# Reading an antibody interface on phosphinothricin acetyltransferase

The surface covered here spans two helices, nearby strands and their connecting loops, mixing charged side chains with small nonpolar patches. It belongs to phosphinothricin acetyltransferase from Actinomycetes, and the binder is an antibody Fv. All structures and binding effects are computed predictions, so they may be mistaken.

Target sequence: MTSLLVRDATSADAQTCAEIYAPYVAGTAASFETDPPTPAEVARRIAVAQQHHAWLVAERDGAVLGYAYGTDWKSRPAYRWTCETSVYVADGRRGGGVGRTLYDALLARLTVRGFRTVIASMTLPNTASARLHEALGFRPVGVLSRVGWKNGRWHDVALLRCSLGPDPAETDDAPPEPS

Starting design: VH: QVQLTESGPGLVAPSQSLSITCTVSGFSLTRYAVHWVRQPPGKGLEWLVVIFFNGRKYYNSALKSRLSISKDNSKSQVFLKMNSLQTDDTAMYYCARDEPLGYWGQGTTLTVSS VL: DIELTQSPATLSVTPGDSVSLSCRASQSIIDYLHWYQQKSHESPRLLIKYTDELESGIPSRFSGSGSGTDFTLSINSVETEDFGMYFCQQSAQFPSTFGGGTKLEIK

Predicted structure:
């Protein structure tokens, strides 16, 4: 049985990542972007994420089936141990464990880099994403009602949170800076 | 076929420590979280602790100072330890898998008595 | 910690009756509420996940409803094998917690 390979994305993956993402942007409210980004813009986003977080792709038999990445959550310096994560799976490839495999690897990478908290946000309703996040240890923080206007109506956004790294009760020291 | 099987000492004196093992088959501990839940005789269910695929742990607030959990992925085993046992720790102890708990072991009885 | 209050504590019915069991959370748990059945001398068995999703292999006479803080397990036309304990569980935040249970017994 051919297994998924999870690896770092490069600029060569930008075209495929843009193609995976575009239907989410154009056809749904799962992304609050309104115009799908170009491959050139996706390449830039990949480079930024690789610098301080990670951008991973999952492939099987040479085909990329999905990707996941981390970004800054908020800009003020006290947030630098917190990041936001996203995962996108190609249409027709959902339900096969691709998203789970990507997230397993992404959370491991962010842990090694020294991040302590991960935030995920999702436009409601989104049962499949909620189940994936719960299985990984995310739990809901709250719902931001009517925070996005897209496709002729208001949308609610759920925020979920997961802890990374050592149990906070195991150390009183300041966390090391993320690398 | 998913199976979870608990094994433990059965009878333990007060103030001593409990060590219970959950042996799993049909799935990998590198992919699934395992929970411990206990049930005192004639009473309800009490969630104790979970260990996730990546080793992250969460504990019952009231018992956190006395509980520890660990696992050995290669042996397909999860270990629950509880210190400073008291008679009210007498219960059936279950391990279970999934979010929510779709697969349960048969449980192992712990009696804390002098 | 989130407290779950189940009511009634005991419900006595005749086979063929339809019943509803209540679970109330001390704060919103959205739809992160699950229902379990436990018969004497057996391990708990998952019935309903995420408020209203029937677990595979569970009879369709079981259903769940609710949201936020108020949740209901319904059994349409109780059968003799349905008698036992029923527990709700929340997984919205750690620590996860169970309700105190409802005993469904034969009248």
């Amino acid at each position: 049985m051919t297994s998924l390979l999870v690896r770092d994305a490069t600029s060569a993956d930008a075209q495929t990542c843009a193609e995976i993402y575009a239907p989410y942007v154009a056809g749904t409210a799962a992304s609050f972007e309104t115009d799908p980004p170009t491959p050139a813009e996706v390449a830039r986003r990949i480079a930024v994420a690789q610098q301080h977080h990670a951008w991973l792709v999952a492939e099987r038999d040479g085909a990329v089936l999905g990707y996941a990445y981390g970004t800054d959550w908020k800009s003020r310096p006290a947030y630098r141990w917190t990041c936001e994560t996203s995962v996108y799976v190609a249409d027709g490839r959902r339900g096969g464990g691709v998203g789970r495999t990507l997230y397993d690897a992404l959370l491991a990478r962010l842990t090694v880099r020294g991040f302590r908290t991960v935030i995920a946000s999702m436009t409601l309703p989104n049962t499949a994403s909620a189940r994936l996040h719960e299985a990984l240890g995310f739990r809901p923080v709250g719902v931001l009602s009517r925070v996005g206007w897209k496709n002729g109506r208001w949308h609610d956004v759920a925020l979920l949170r997961c802890s990374l790294g050592p149990d906070p009760a195991e150390t009183d020291d300041a966390p090391p800076e993320p690398s | 076929q998913v199976q979870l099987t608990e094994s433990g000492p059965g009878l333990v004196a007060p103030s001593q420590s409990l060590s219970i093992t959950c042996t799993v088959s049909g799935f990998s501990l590198t992919r699934y979280a395992v929970h411990w839940v206990r049930q005192p005789p004639g009473k309800g269910l009490e969630w104790l602790v979970v260990i996730f695929f990546n080793g992250r742990k969460y504990y019952n607030s009231a018992l956190k100072s006395r509980l520890s959990i660990s696992k050995d992925n290669s042996k397909s085993q999860v270990f629950l330890k509880m210190n400073s046992l008291q008679t009210d720790d007498t219960a059936m102890y279950y391990c279970a898998r999934d979010e929510p708990l779709g697969y349960w072991g048969q449980g192992t009885t712990l009696t804390v008595s002098s | 910690d989130i407290e779950l209050t189940q009511s009634p504590a005991t419900l006595s019915v005749t086979p063929g009756d339809s019943v509803s069991l209540s679970c109330r959370a001390s704060q919103s748990i959205i739809d992160y509420l699950h229902w379990y059945q436990q018969k004497s001398h057996e391990s708990p068995r998952l019935l309903i996940k995420y408020t209203d999703e029937l677990e595979s292999g569970i009879p369709s006479r079981f259903s769940g409803s609710g949201s936020g803080t108020d949740f209901t397990l319904s059994i349409n036309s109780v059968e003799t094998e349905d008698f036992g304990m029923y527990f709700c569980q929340q997984s919205a935040q750690f620590p996860s917690t169970f309700g105190g249970g409802t005993k469904l017994e034969i009248k």

HC and LC mark the antibody's heavy and light chains, and residues without a chain label belong to the target. Numbering runs sequentially along each chain. Each candidate makes one replacement in the best design so far and is compared with it.

## CDR1 of each chain

Q: What happens with LC Tyr32→Glu?

A: The replacement is predicted to be deleterious. The tyrosine rests against Glu134 and Pro140, while the glutamate candidate has no reliable pose. Losing the ring and bringing a negative charge near Glu134 could both contribute.

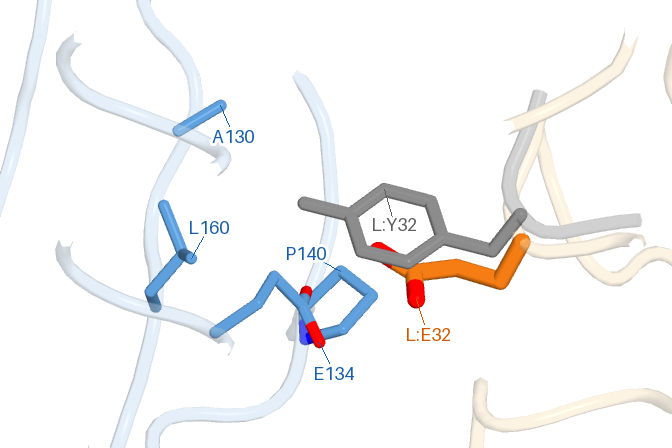
LC Tyr32→Glu near Glu134 and Pro140, with the old side chain in gray, the new one in orange and target residues in blue. In every panel, a dashed line is a polar contact in that particular model; the discussion ignores those that don't recur across predictions.

Q: How does HC Arg31→His fare?

A: It is predicted to be deleterious. Arginine forms a salt bridge with Asp104 and hydrogen bonds to Thr101 and, through a backbone contact, Arg100. The histidine candidate cannot be placed with confidence. Shorter and mostly uncharged, histidine is probably a poor partner for Asp104.

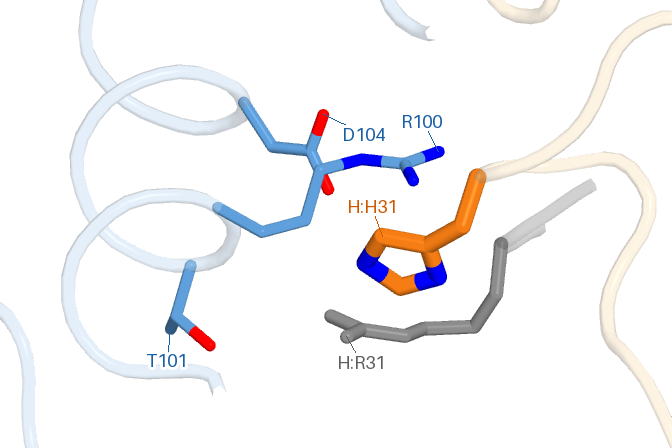
HC Arg31→His beside Arg100, Thr101 and Asp104.

## HC CDR2 near Leu136 and Gly137

Q: What does HC Phe53→Tyr do?

A: The prediction is beneficial, and this candidate becomes the best design so far. Phenylalanine lies against Asp104 and Leu136, whereas tyrosine keeps only Leu136. Elsewhere, HC Arg31 gains packing against Arg100. The added hydroxyl makes no evident hydrogen bond, so any benefit may be indirect.

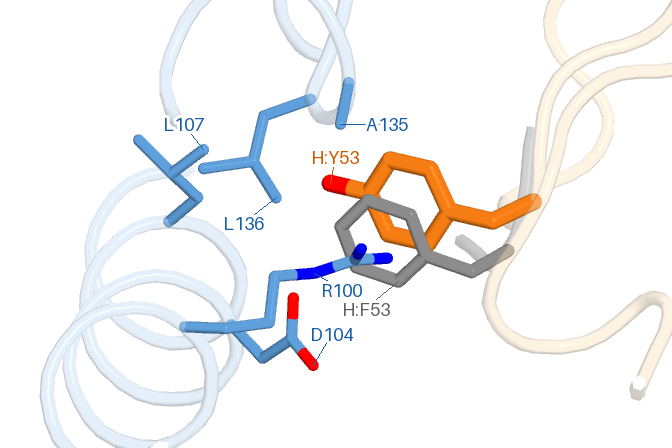
HC Phe53→Tyr with Asp104 and Leu136.

Q: And its neighbor, HC Phe52→Arg?

A: A strongly deleterious effect is predicted. The phenylalanine sits on Gly137, and with arginine no dependable pose emerges. Glycine leaves the backbone exposed, which plausibly suits a flat ring better than a flexible, charged chain.

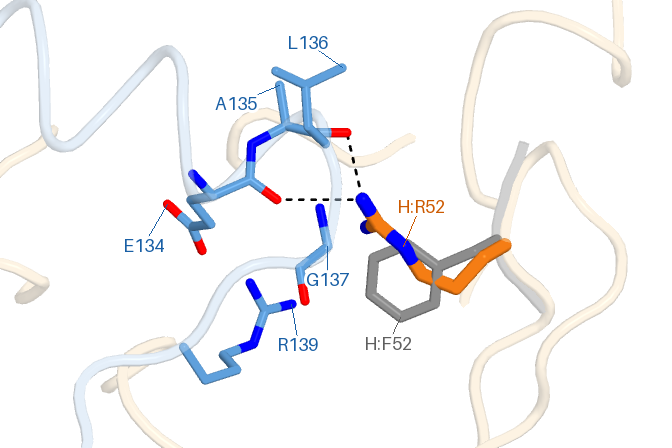
HC Phe52→Arg near Leu136, Gly137 and Arg139.

## LC CDR1 and CDR2

Q: What follows from LC Ile30→Asp?

A: This replacement is predicted to be deleterious. Isoleucine covers Pro140, Gly142 and Val143, but aspartate only grazes Pro140. HC Arg56 also loses a hydrogen bond to the Ser163 backbone. A short, charged side chain seems ill suited to this nonpolar patch.

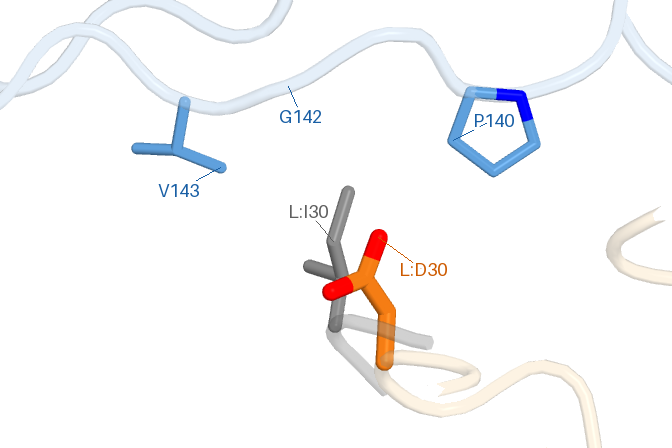
LC Ile30→Asp beside Pro140, Gly142 and Val143.

Q: What is the effect of LC Tyr50→Asp?

A: It is predicted to be strongly deleterious. Tyrosine lies along Arg131 and Glu134 on one helix, and the aspartate candidate has no trustworthy pose. Although an acid could pair with Arg131, it would also approach Glu134 and give up the ring's broad surface.

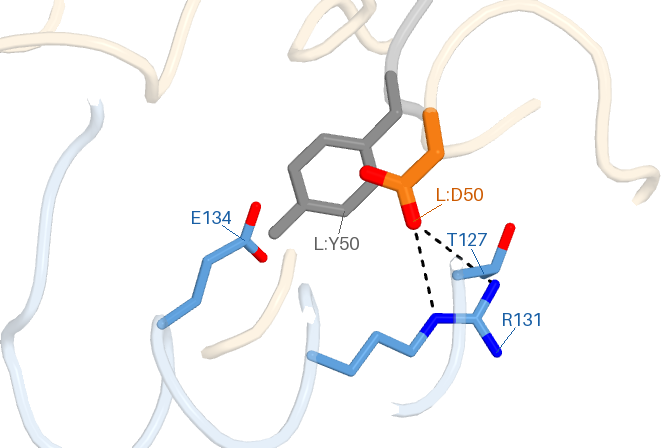
LC Tyr50→Asp with Thr127, Arg131 and Glu134.

## Further along HC CDR2

Q: How does HC Lys57→Gln compare?

A: The predicted effect is deleterious. Lysine only brushes Asp167, and glutamine makes no lasting contact with the target. HC Arg31 also loses its packing against Arg100. The lysine's charge may offer a loose attraction to Asp167, though so faint a contact is thin evidence.

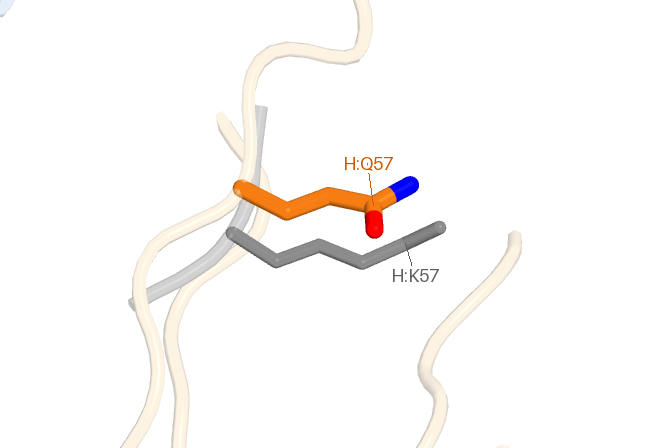
HC Lys57→Gln, with no target residue close enough to be drawn.

Q: What about HC Tyr58→Leu?

A: This one is predicted to be strongly deleterious. The tyrosine makes only glancing contact with Ser163, yet the leucine candidate lacks a convincing pose. The contacts do not explain a loss this large.

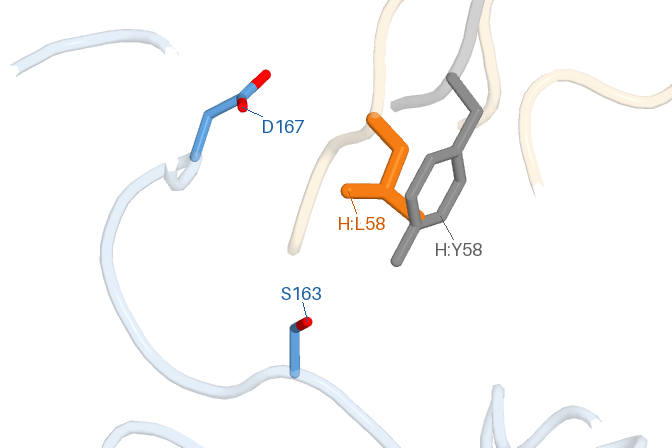
HC Tyr58→Leu near Ser163 and Asp167.

## The LC loops around the Glu134 helix

Q: What comes of LC Ser91→Gln, in CDR3?

A: The outcome is predicted to be strongly deleterious. Serine is linked to Arg139 by a backbone hydrogen bond, and with glutamine the pose becomes uncertain. A backbone bond need not depend on the side chain, so crowding by the larger residue is a plausible cause.

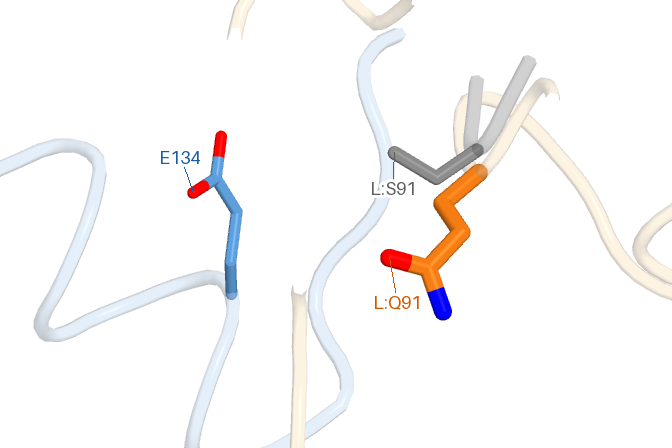
LC Ser91→Gln beside Glu134.

Q: How does LC Glu53→Arg, in CDR2, turn out?

A: It is predicted to be strongly deleterious. Glutamate forms a salt bridge with Arg131, and no reliable pose is found after the replacement. Reversing the charge probably turns that attraction into repulsion.

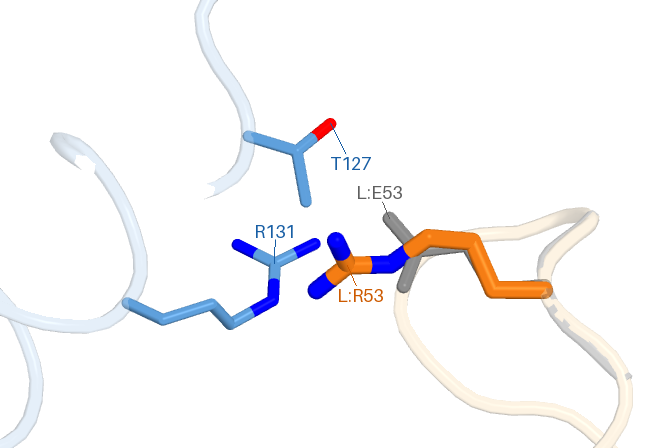
LC Glu53→Arg, laid onto the earlier design's pose, with Thr127 and Arg131.

Q: What happens with LC Tyr50→Glu?

A: Here too the prediction is strongly deleterious. The ring that lay on Arg131 and Glu134 is gone, and the candidate cannot be placed confidently. Glutamate's extra length over aspartate offers no rescue, suggesting that the trouble is the negative charge, the missing ring or both.

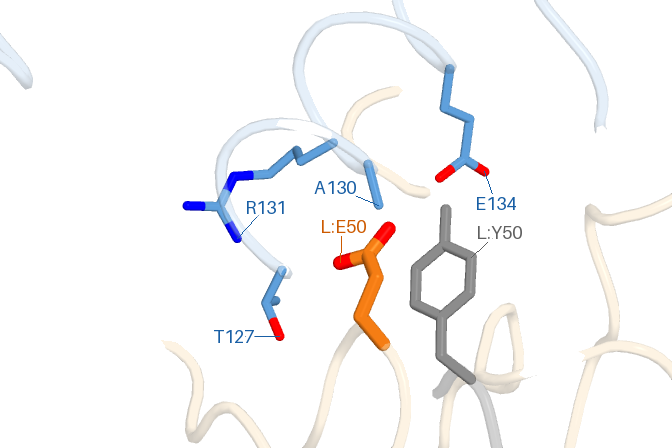
LC Tyr50→Glu with Thr127, Ala130, Arg131 and Glu134.

Q: And LC Tyr32→Ile, in CDR1?

A: The replacement is predicted to be strongly deleterious. Tyrosine bridges Glu134 and Pro140, while isoleucine yields no dependable pose. Since both an acidic and a nonpolar substitute lose out, the ring's reach and flat shape probably matter.

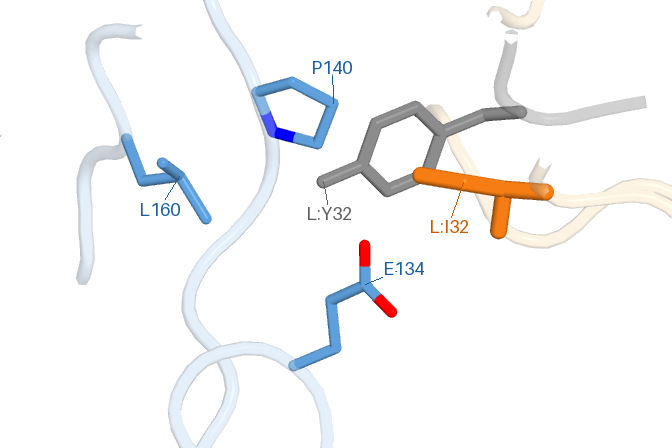
LC Tyr32→Ile near Glu134, Pro140 and Leu160.

Q: What does LC Asp31→Met do next door?

A: It is predicted to be beneficial and is carried forward. Aspartate has no stable target contact, whereas methionine lightly touches Met122, Asn126, Thr127 and Ala130. LC Tyr32 gains packing on Ala130, and LC Tyr50 on Thr127. A longer, uncharged side chain may let the light chain settle closer to the helix. This apparently outweighs two costs: LC Lys49 comes near the like-charged Arg131, and HC Arg31 loses its packing against Arg100.

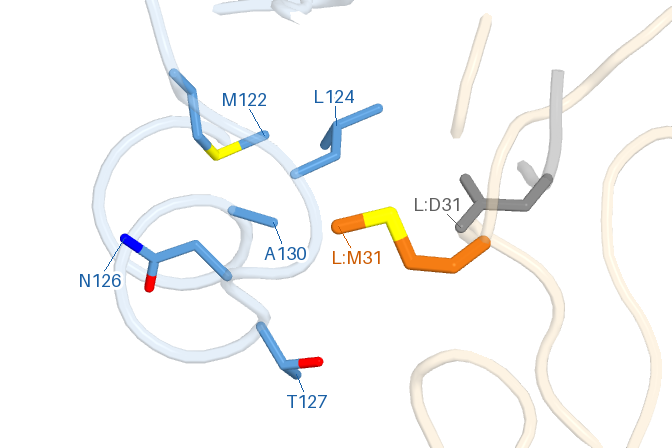
LC Asp31→Met with Met122, Asn126, Thr127 and Ala130.

## HC CDR3 and CDR2

Q: How does HC Asp98→Leu, in CDR3, fare?

A: A beneficial effect is predicted, making this the best design so far. Aspartate just reaches Ala135, and leucine has no persistent target contact, so new contacts do not explain the gain. Removing a negative charge in the vicinity of Glu134 is one possible reason.

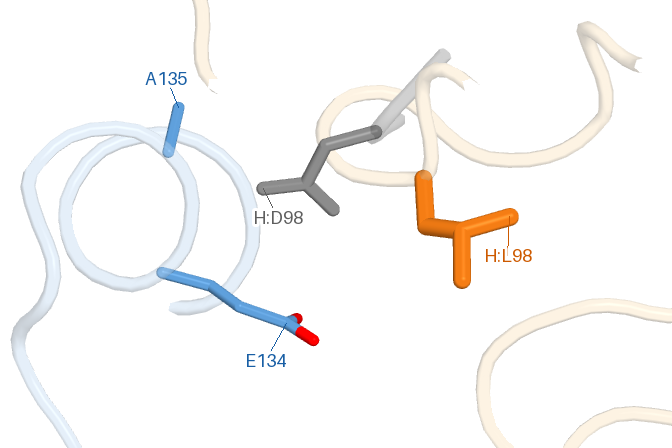
HC Asp98→Leu near Glu134 and Ala135.

Q: What happens with HC Tyr53→Phe, which restores the starting residue?

A: The replacement is predicted to be neutral, and tyrosine stays. Both rings lie against Leu136. Tyrosine's earlier advantage does not reappear, so the hydroxyl seems dispensable in this background.

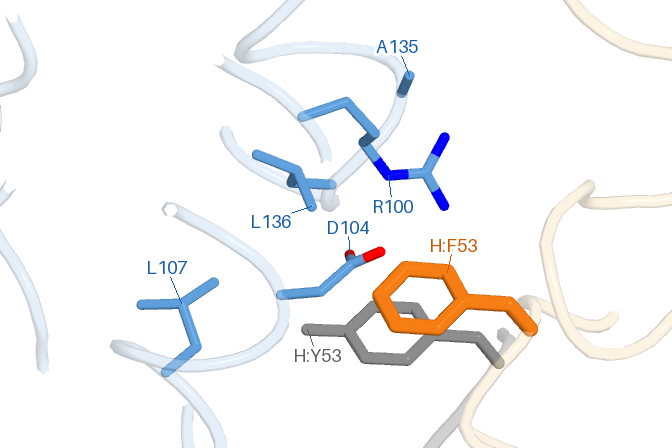
HC Tyr53→Phe with Asp104 and Leu136.

## The whole interface

The best design overall carries HC Phe53→Tyr, LC Asp31→Met and HC Asp98→Leu. It is predicted to be a large improvement on the start, and its interface is modelled with confidence.

Final design: VH: QVQLTESGPGLVAPSQSLSITCTVSGFSLTRYAVHWVRQPPGKGLEWLVVIFYNGRKYYNSALKSRLSISKDNSKSQVFLKMNSLQTDDTAMYYCARLEPLGYWGQGTTLTVSS VL: DIELTQSPATLSVTPGDSVSLSCRASQSIIMYLHWYQQKSHESPRLLIKYTDELESGIPSRFSGSGSGTDFTLSINSVETEDFGMYFCQQSAQFPSTFGGGTKLEIK

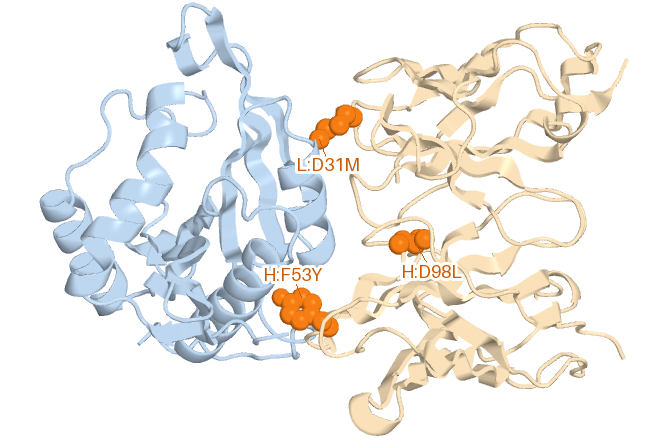
The final complex, with the target in pale blue, the binder in pale orange and side chains that differ from the start as orange spheres.

## What this target wants

The predictions favor aromatic rings at the heart of the interface: LC Tyr32 across Glu134 and Pro140, LC Tyr50 along Arg131 and Glu134, and HC Phe52 over Leu136 and Gly137. Either tyrosine or phenylalanine serves at HC 53. Nonpolar LC Ile30 suits Pro140 and Val143, and small LC Ser91 suits its place by Glu134 and Arg139.

They also favor matched charges, with HC Arg31 facing Asp104 and LC Glu53 facing Arg131. HC Glu99 and LC Phe94 engage Arg139, and HC Arg56 bonds to the backbone from Leu164 to Pro166, though these three are untested by replacement.

At LC 31 and HC 98, the predictions prefer methionine and leucine, respectively, to aspartates that make little or no contact. They argue against acids at LC 30, 32 and 50, arginine at HC 52 or LC 53, and extra bulk at LC 91. Sparse contact alone is no reason to replace a residue, since HC Lys57 and Tyr58 both appear worth keeping.